The target was a DUF222 domain-containing protein from Nocardioides.

Target sequence: MNELETYLRNHWTAAAGGVDLAHRVAGSHRGTDLGPPLATIATDIREDRTSLAEVMDQLGCDRGHVGPLAARVLERMGRLKPNGRLLRRSPVSDVLEVEALRSAVAGKASVWDALLAMQQRDGLAIGVDLEQLRARATDQLARLTGLHADLAHRALGRGA

Starting minibinder sequence: DDELMALLEEILRIMRRRGASRPDIREAKALIRQVRRLLKQLDNDDVSPPEAVRIRVRIFFRAVRMLFMLDEALDSS

All structures and binding outcomes described here were predicted by computation rather than measured.

## Trial 1: Arg56 and Leu67

Upon substitution of the binder's arginine 56 to tryptophan and leucine 67 to valine, the complex was predicted to form far less readily. Both positions lay in the binder's third helix, where Arg56 had hydrogen-bonded to the backbone of target Leu80 and Leu67 had packed against target Thr13 and Ala70. The variant could not be placed reliably on the target, so its contacts offered no explanation. The starting design remained the running best.

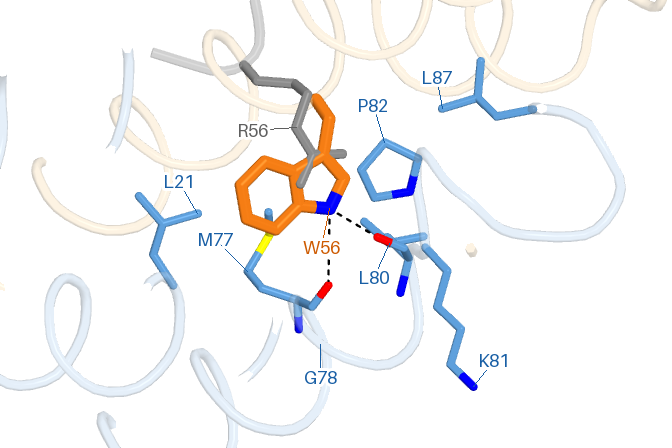
Arginine 56 to tryptophan near target Met77, Leu80 and Pro82, with the old side chain in gray, the new one in orange and target residues in blue. Throughout, dashed lines are the polar contacts of just the one model drawn; only those that persist from model to model count as bonds in the text.

## Trial 2: Asp43 and Asp75

Modeling suggested that, with aspartate 43 changed to glutamine and aspartate 75 to histidine, the binder roughly retained its affinity. Gln43, in the second helix, reached target Asn83, whereas the aspartate had made no stable contact. His75 gave up a salt bridge to target Arg9 and contacts with Met1 and His65, instead resting against Arg9 and hydrogen-bonding to Asp62. Gains and losses may have balanced, and neither substitution was kept.

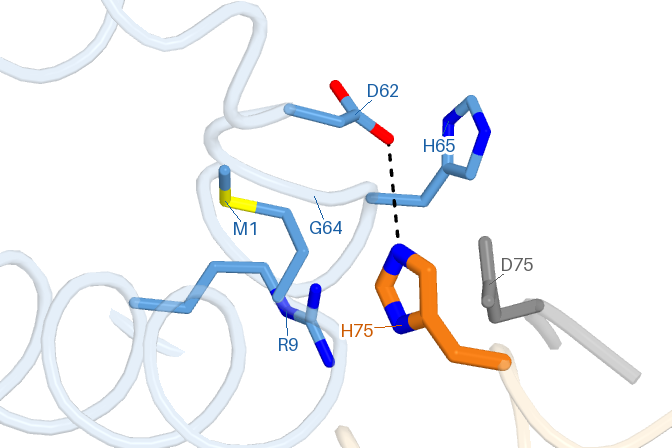
Aspartate 75 to histidine, with target Met1, Arg9, Asp62 and His65.

## Trial 3: Asp71

Changing aspartate 71 to serine resulted in a predicted loss of binding. From the third helix, the aspartate had formed a salt bridge with target Arg9, hydrogen-bonded to the His65 backbone and packed against Val66. Serine only grazed Arg9 and Val66, probably being too short, and lacking the charge, to hold this site. Asp71 was retained.

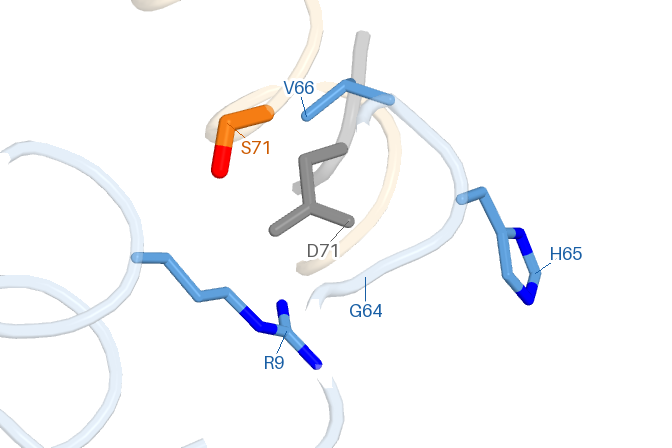
Aspartate 71 to serine, with target Arg9, His65 and Val66.

## Trial 4: Leu74

The substitution of leucine 74 to phenylalanine was a predicted regression from the running best. Both side chains lay against target His65, but the neighboring binder residue Asp75 lost its hydrogen bond to that histidine. The larger ring may have disturbed this polar contact without adding useful packing, and it was discarded.

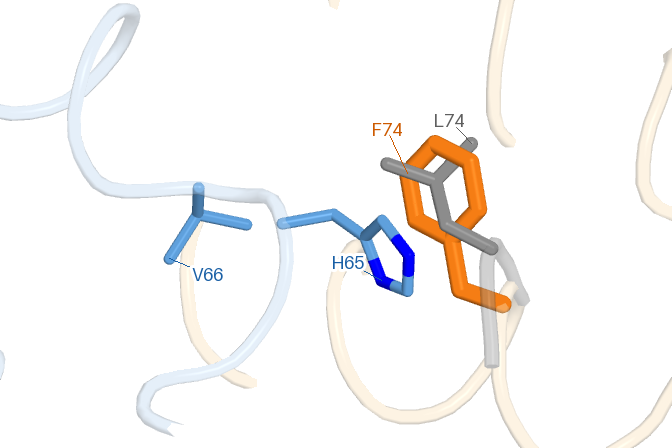
Leucine 74 to phenylalanine, with target His65 and Val66.

## Trial 5: Arg56

Upon substitution of arginine 56 to tyrosine, the modeled complex formed more readily. Tyrosine preserved the hydrogen bond to the backbone of target Leu80 and added packing against Leu80 and Pro82, while binder Leu42 gained a backbone hydrogen bond with target Asn83. The phenol probably suited this loop because it combined a nonpolar face with a polar tip. Although the first helix lost some packing, this variant became the running best.

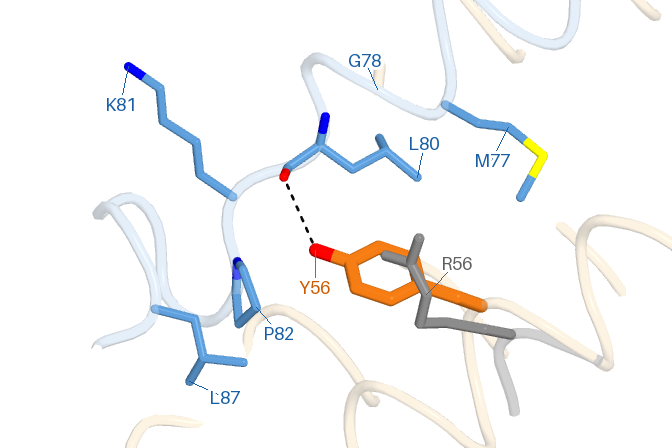
Arginine 56 to tyrosine, with target Met77, Leu80 and Pro82.

## Trial 6: Val53

Modeling suggested that, upon substitution of valine 53 to threonine, the binder lost much of its affinity. Valine, in the third helix, had packed against target Ser93 and Leu96, whereas threonine lay against Glu97. Binder Tyr56 also exchanged its hydrogen bond to the target's Leu80 backbone for one to Arg24. Since valine and threonine are nearly the same shape, the likely cost was a hydroxyl where a methyl group had served. Val53 was retained.

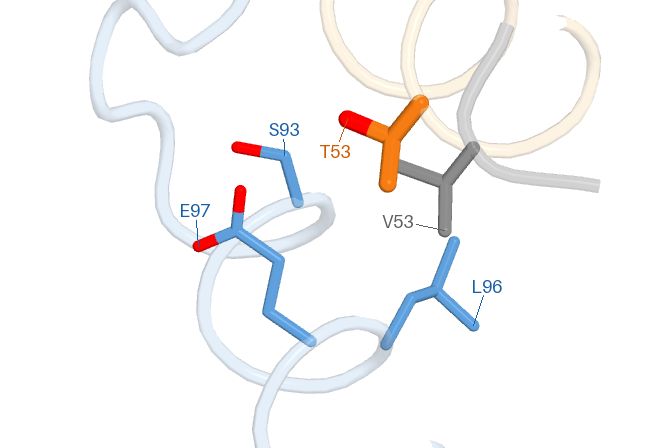
Valine 53 to threonine, with target Ser93, Leu96 and Glu97.

## Trial 7: Leu42 and Phe60

When the binder took on leucine 42 to tyrosine and phenylalanine 60 to leucine, the result was a predicted improvement in binding. Leu42 had contacted target Leu80, Pro82 and Asn83, while Tyr42 packed against Leu80 and Lys81. The smaller Leu60 kept target Met77 but relinquished Gly17 and Leu74. Elsewhere, binder Leu4 and Pro50 gained packing against target Met77 and Ser93, respectively, and binder Tyr56 switched its hydrogen bond to target Arg24. The surfaces may have settled together better, but neither substitution could be credited alone. Both were carried forward.

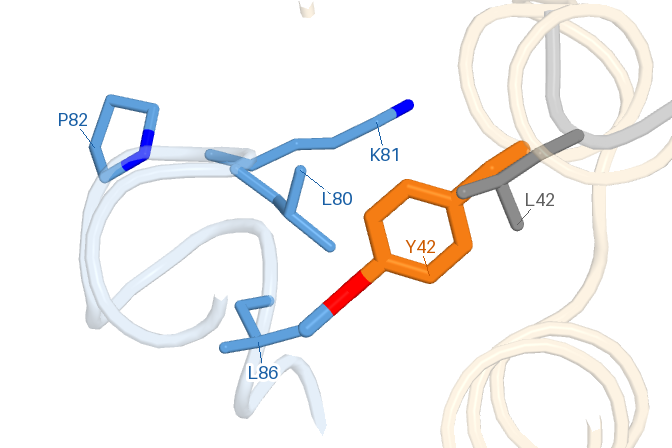
Leucine 42 to tyrosine, with target Leu80, Lys81 and Pro82.

## Trial 8: Leu4 and Pro49

Together, leucine 4 to phenylalanine and proline 49 to aspartate were a large predicted regression from the running best. Phe4, in the first helix, packed against target Arg76 and Met77 just as leucine had. Pro49, early in the third helix, had lain along the target loop of Arg88, Arg89 and Ser90, but aspartate kept only Arg88, and binder Pro50 and Val53 lost contact with target Ser93. The contacts pointed toward position 49 without isolating it, and the pair was discarded.

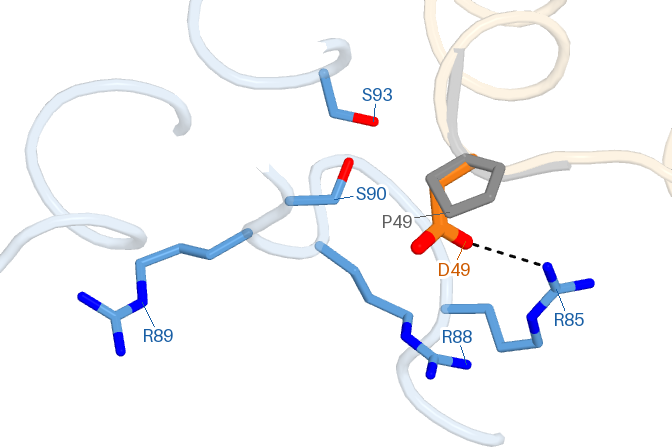
Proline 49 to aspartate, with target Arg88, Arg89, Ser90 and Ser93.

## Trial 9: Asp1 and Phe68

Upon substitution of aspartate 1 to glutamate and phenylalanine 68 to serine, the complex was predicted to form about as readily. Either acid at the binder's N-terminus merely brushed target Leu80. Phe68 had covered target Asn10, Thr13 and Ala14, and serine lost most of that packing. New contacts from binder Leu60, Val64 and Glu72 to target Gly17, Thr13 and Thr6, respectively, may have compensated. The running best was unchanged.

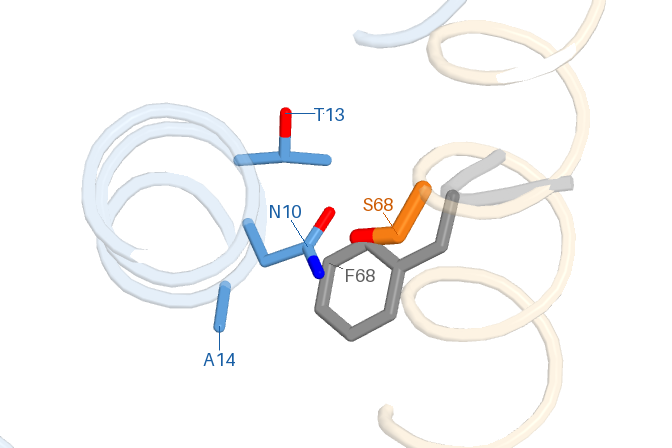
Phenylalanine 68 to serine, with target Asn10, Thr13 and Ala14.

## Trial 10: Asp1 and Val57

Modeling suggested that, with aspartate 1 changed to serine and valine 57 to isoleucine, the binder gained affinity. Ser1 stayed as marginal to target Leu80 as aspartate had been. In the third helix, Val57 had scarcely reached target Ala100, whereas the longer isoleucine packed against both Ala100 and Leu21. Better filling of this nonpolar site was a plausible explanation, although the substitutions were not tested separately. Both entered the running best.

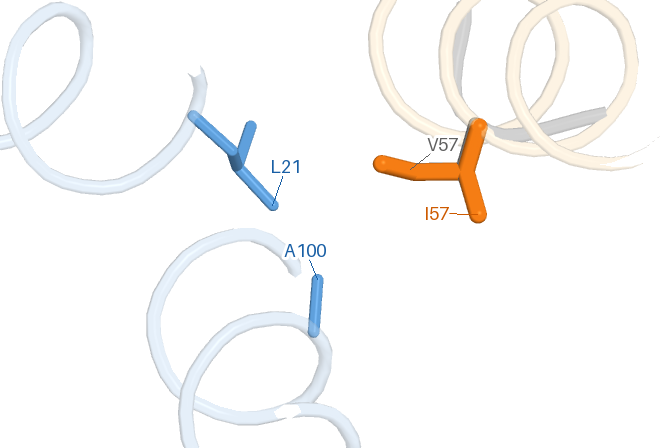
Valine 57 to isoleucine, with target Leu21 and Ala100.

## Trial 11: Leu4

Changing leucine 4 to phenylalanine alone resulted in essentially no change in predicted binding. The ring met the same target residues, Arg76 and Met77, and binder Ile11 gained a contact with target Leu69. The site appeared to accept either hydrophobic side chain, which strengthened the suspicion that Asp49 had caused the loss in trial 8. Leu4 was retained.

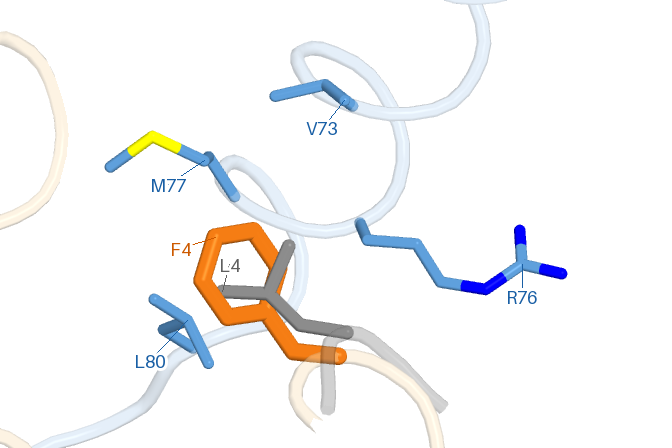
Leucine 4 to phenylalanine, with target Arg76 and Met77.

## Trial 12: Leu7

The substitution of leucine 7 to alanine was a large predicted regression from the running best. From the first helix, leucine had packed against target Arg72 and Val73, but alanine reached only Arg72. Among other rearrangements, binder Glu10 lost its salt bridge to Arg72. Leucine's bulk probably seated this helix against the target, and it was retained.

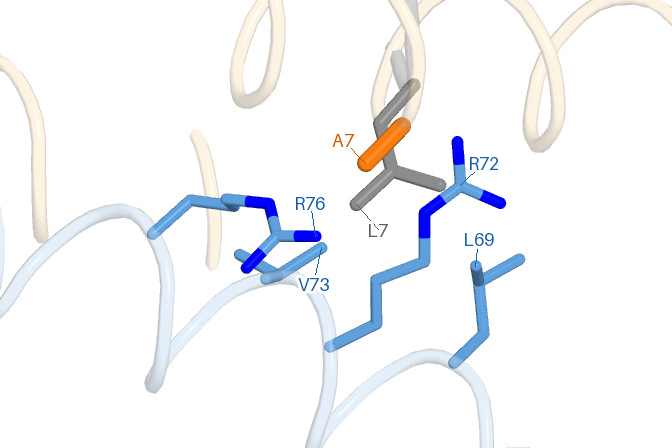
Leucine 7 to alanine, with target Arg72 and Val73.

## Trial 13: Asp45 and Pro49

Upon substitution of aspartate 45 to proline and proline 49 to aspartate, the modeled complex formed far less readily. Position 45, in the loop between the binder's second and third helices, made no lasting target contact in either form. Asp49 only skimmed the target's Arg88 to Ser90 stretch, against which proline had packed. Moving a proline may also have reshaped the binder's loop, and neither substitution was kept.

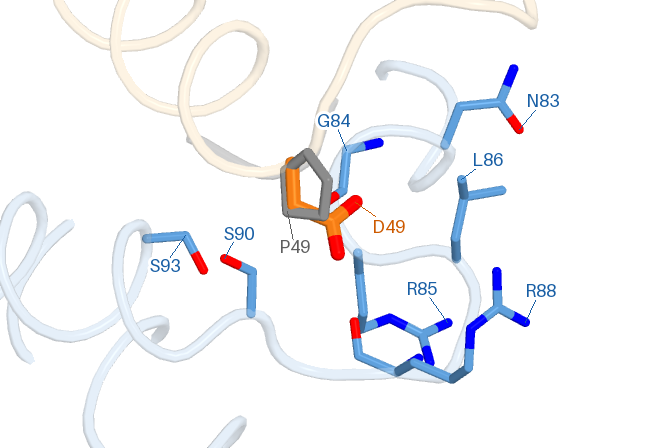
Proline 49 to aspartate, with target Leu86, Arg88, Ser90 and Ser93.

## Trial 14: Leu4 and Val53

Modeling suggested that, with leucine 4 changed to phenylalanine and valine 53 to threonine, the binder lost affinity. Phe4 again kept target Arg76 and Met77. Thr53 hydrogen-bonded to target Ser93 and still met Leu96, but lost Glu97, while binder Pro49 left target Arg88 and Arg89 and binder Ile57 left target Leu21. Since Phe4 alone had been neutral, threonine was the likely cause, its hydrogen bond apparently failing to repay the disturbed packing. The pair was discarded.

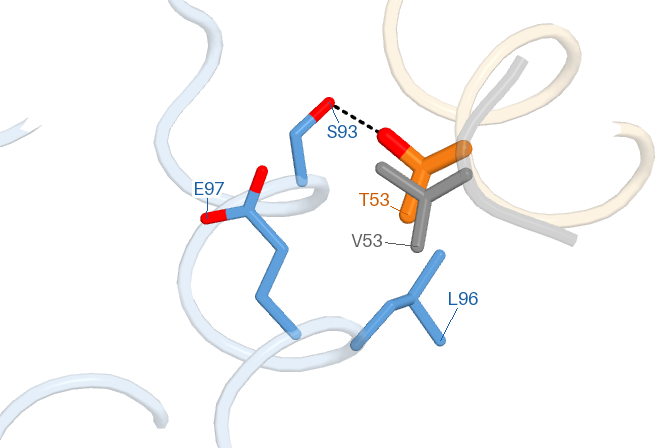
Valine 53 to threonine, with target Ser93, Leu96 and Glu97.

## Trial 15: Pro49

Changing proline 49 to aspartate alone resulted in a predicted loss of binding. Aspartate hydrogen-bonded to target Ser93 and the Ser90 backbone, but abandoned the packing against Arg88 and Arg89 and formed no salt bridge with either. Proline's rigid, nonpolar ring probably fitted this loop better than a charge did. The loss was smaller than in trial 13, suggesting that Pro45 had added a penalty there. Pro49 was retained.

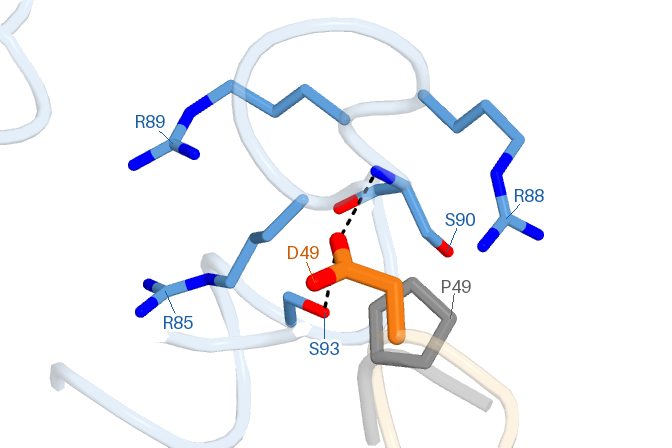
Proline 49 to aspartate, with target Arg88, Arg89, Ser90 and Ser93.

## Trial 16: Asp71

The substitution of aspartate 71 to glutamate brought no appreciable predicted change from the running best. Glutamate preserved the salt bridge to target Arg9 and the hydrogen bond to the His65 backbone, and additionally reached Gly64 and the Val66 backbone. Taken with the serine variant, this suggested that the carboxylate mattered more than its exact reach. Asp71 was retained.

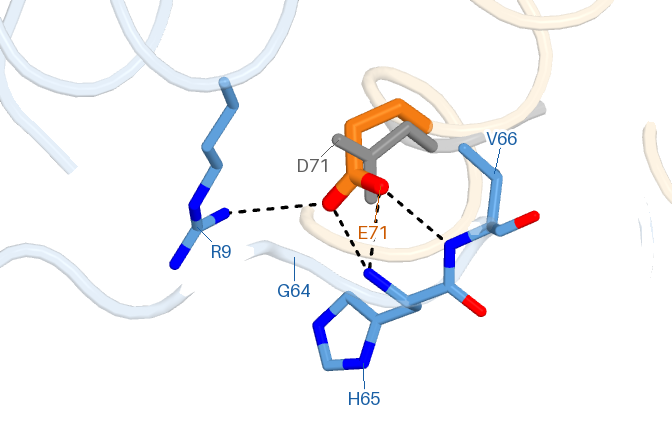
Aspartate 71 to glutamate, with target Arg9, Gly64, His65 and Val66.

## Features favored by the target

The best design overall came from trial 10 and carried Ser1, Tyr42, Tyr56, Ile57 and Leu60. It was predicted to bind far better than the starting design, with a confidently modeled interface.

Final sequence: SDELMALLEEILRIMRRRGASRPDIREAKALIRQVRRLLKQYDNDDVSPPEAVRIYIRILFRAVRMLFMLDEALDSS

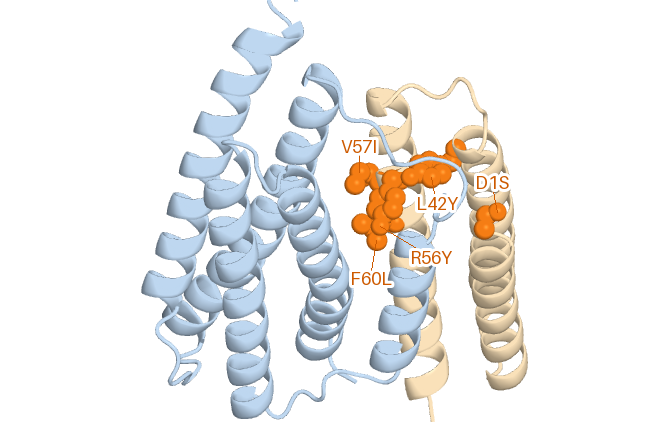
The final complex, with the target in pale blue, the binder in pale orange and side chains that differ from the start as orange spheres.

The predictions favored nonpolar packing along the first and third helices of the binder. In the first, they favored leucine at position 7 against target Arg72 and Val73, with either leucine or phenylalanine at position 4. In the third, they favored proline at 49 on the target's Arg88 to Ser90 loop, valine at 53 against target Ser93 and Leu96, and tyrosine at 56, packing against target Met77 and Leu80 while hydrogen-bonding to Arg24. Binder Ile57, against target Leu21 and Ala100, and binder Tyr42 and Leu60, against target Leu80 and Met77, were supported only as parts of paired substitutions. Binder Leu67 also packed broadly, from target Thr13 to Val73, but was never varied alone.

Toward the binder's C-terminus, the predictions favored either acidic residue at position 71, facing target Arg9 and the His65 backbone, and leucine over phenylalanine at 74. Positions 1, 43, 68 and 75 appeared more permissive, at least in the combinations tried. The predictions weighed against shortening Leu7, removing the acid at 71, and placing aspartate at 49 or threonine at 53, where even new hydrogen bonds did not make up for the lost packing.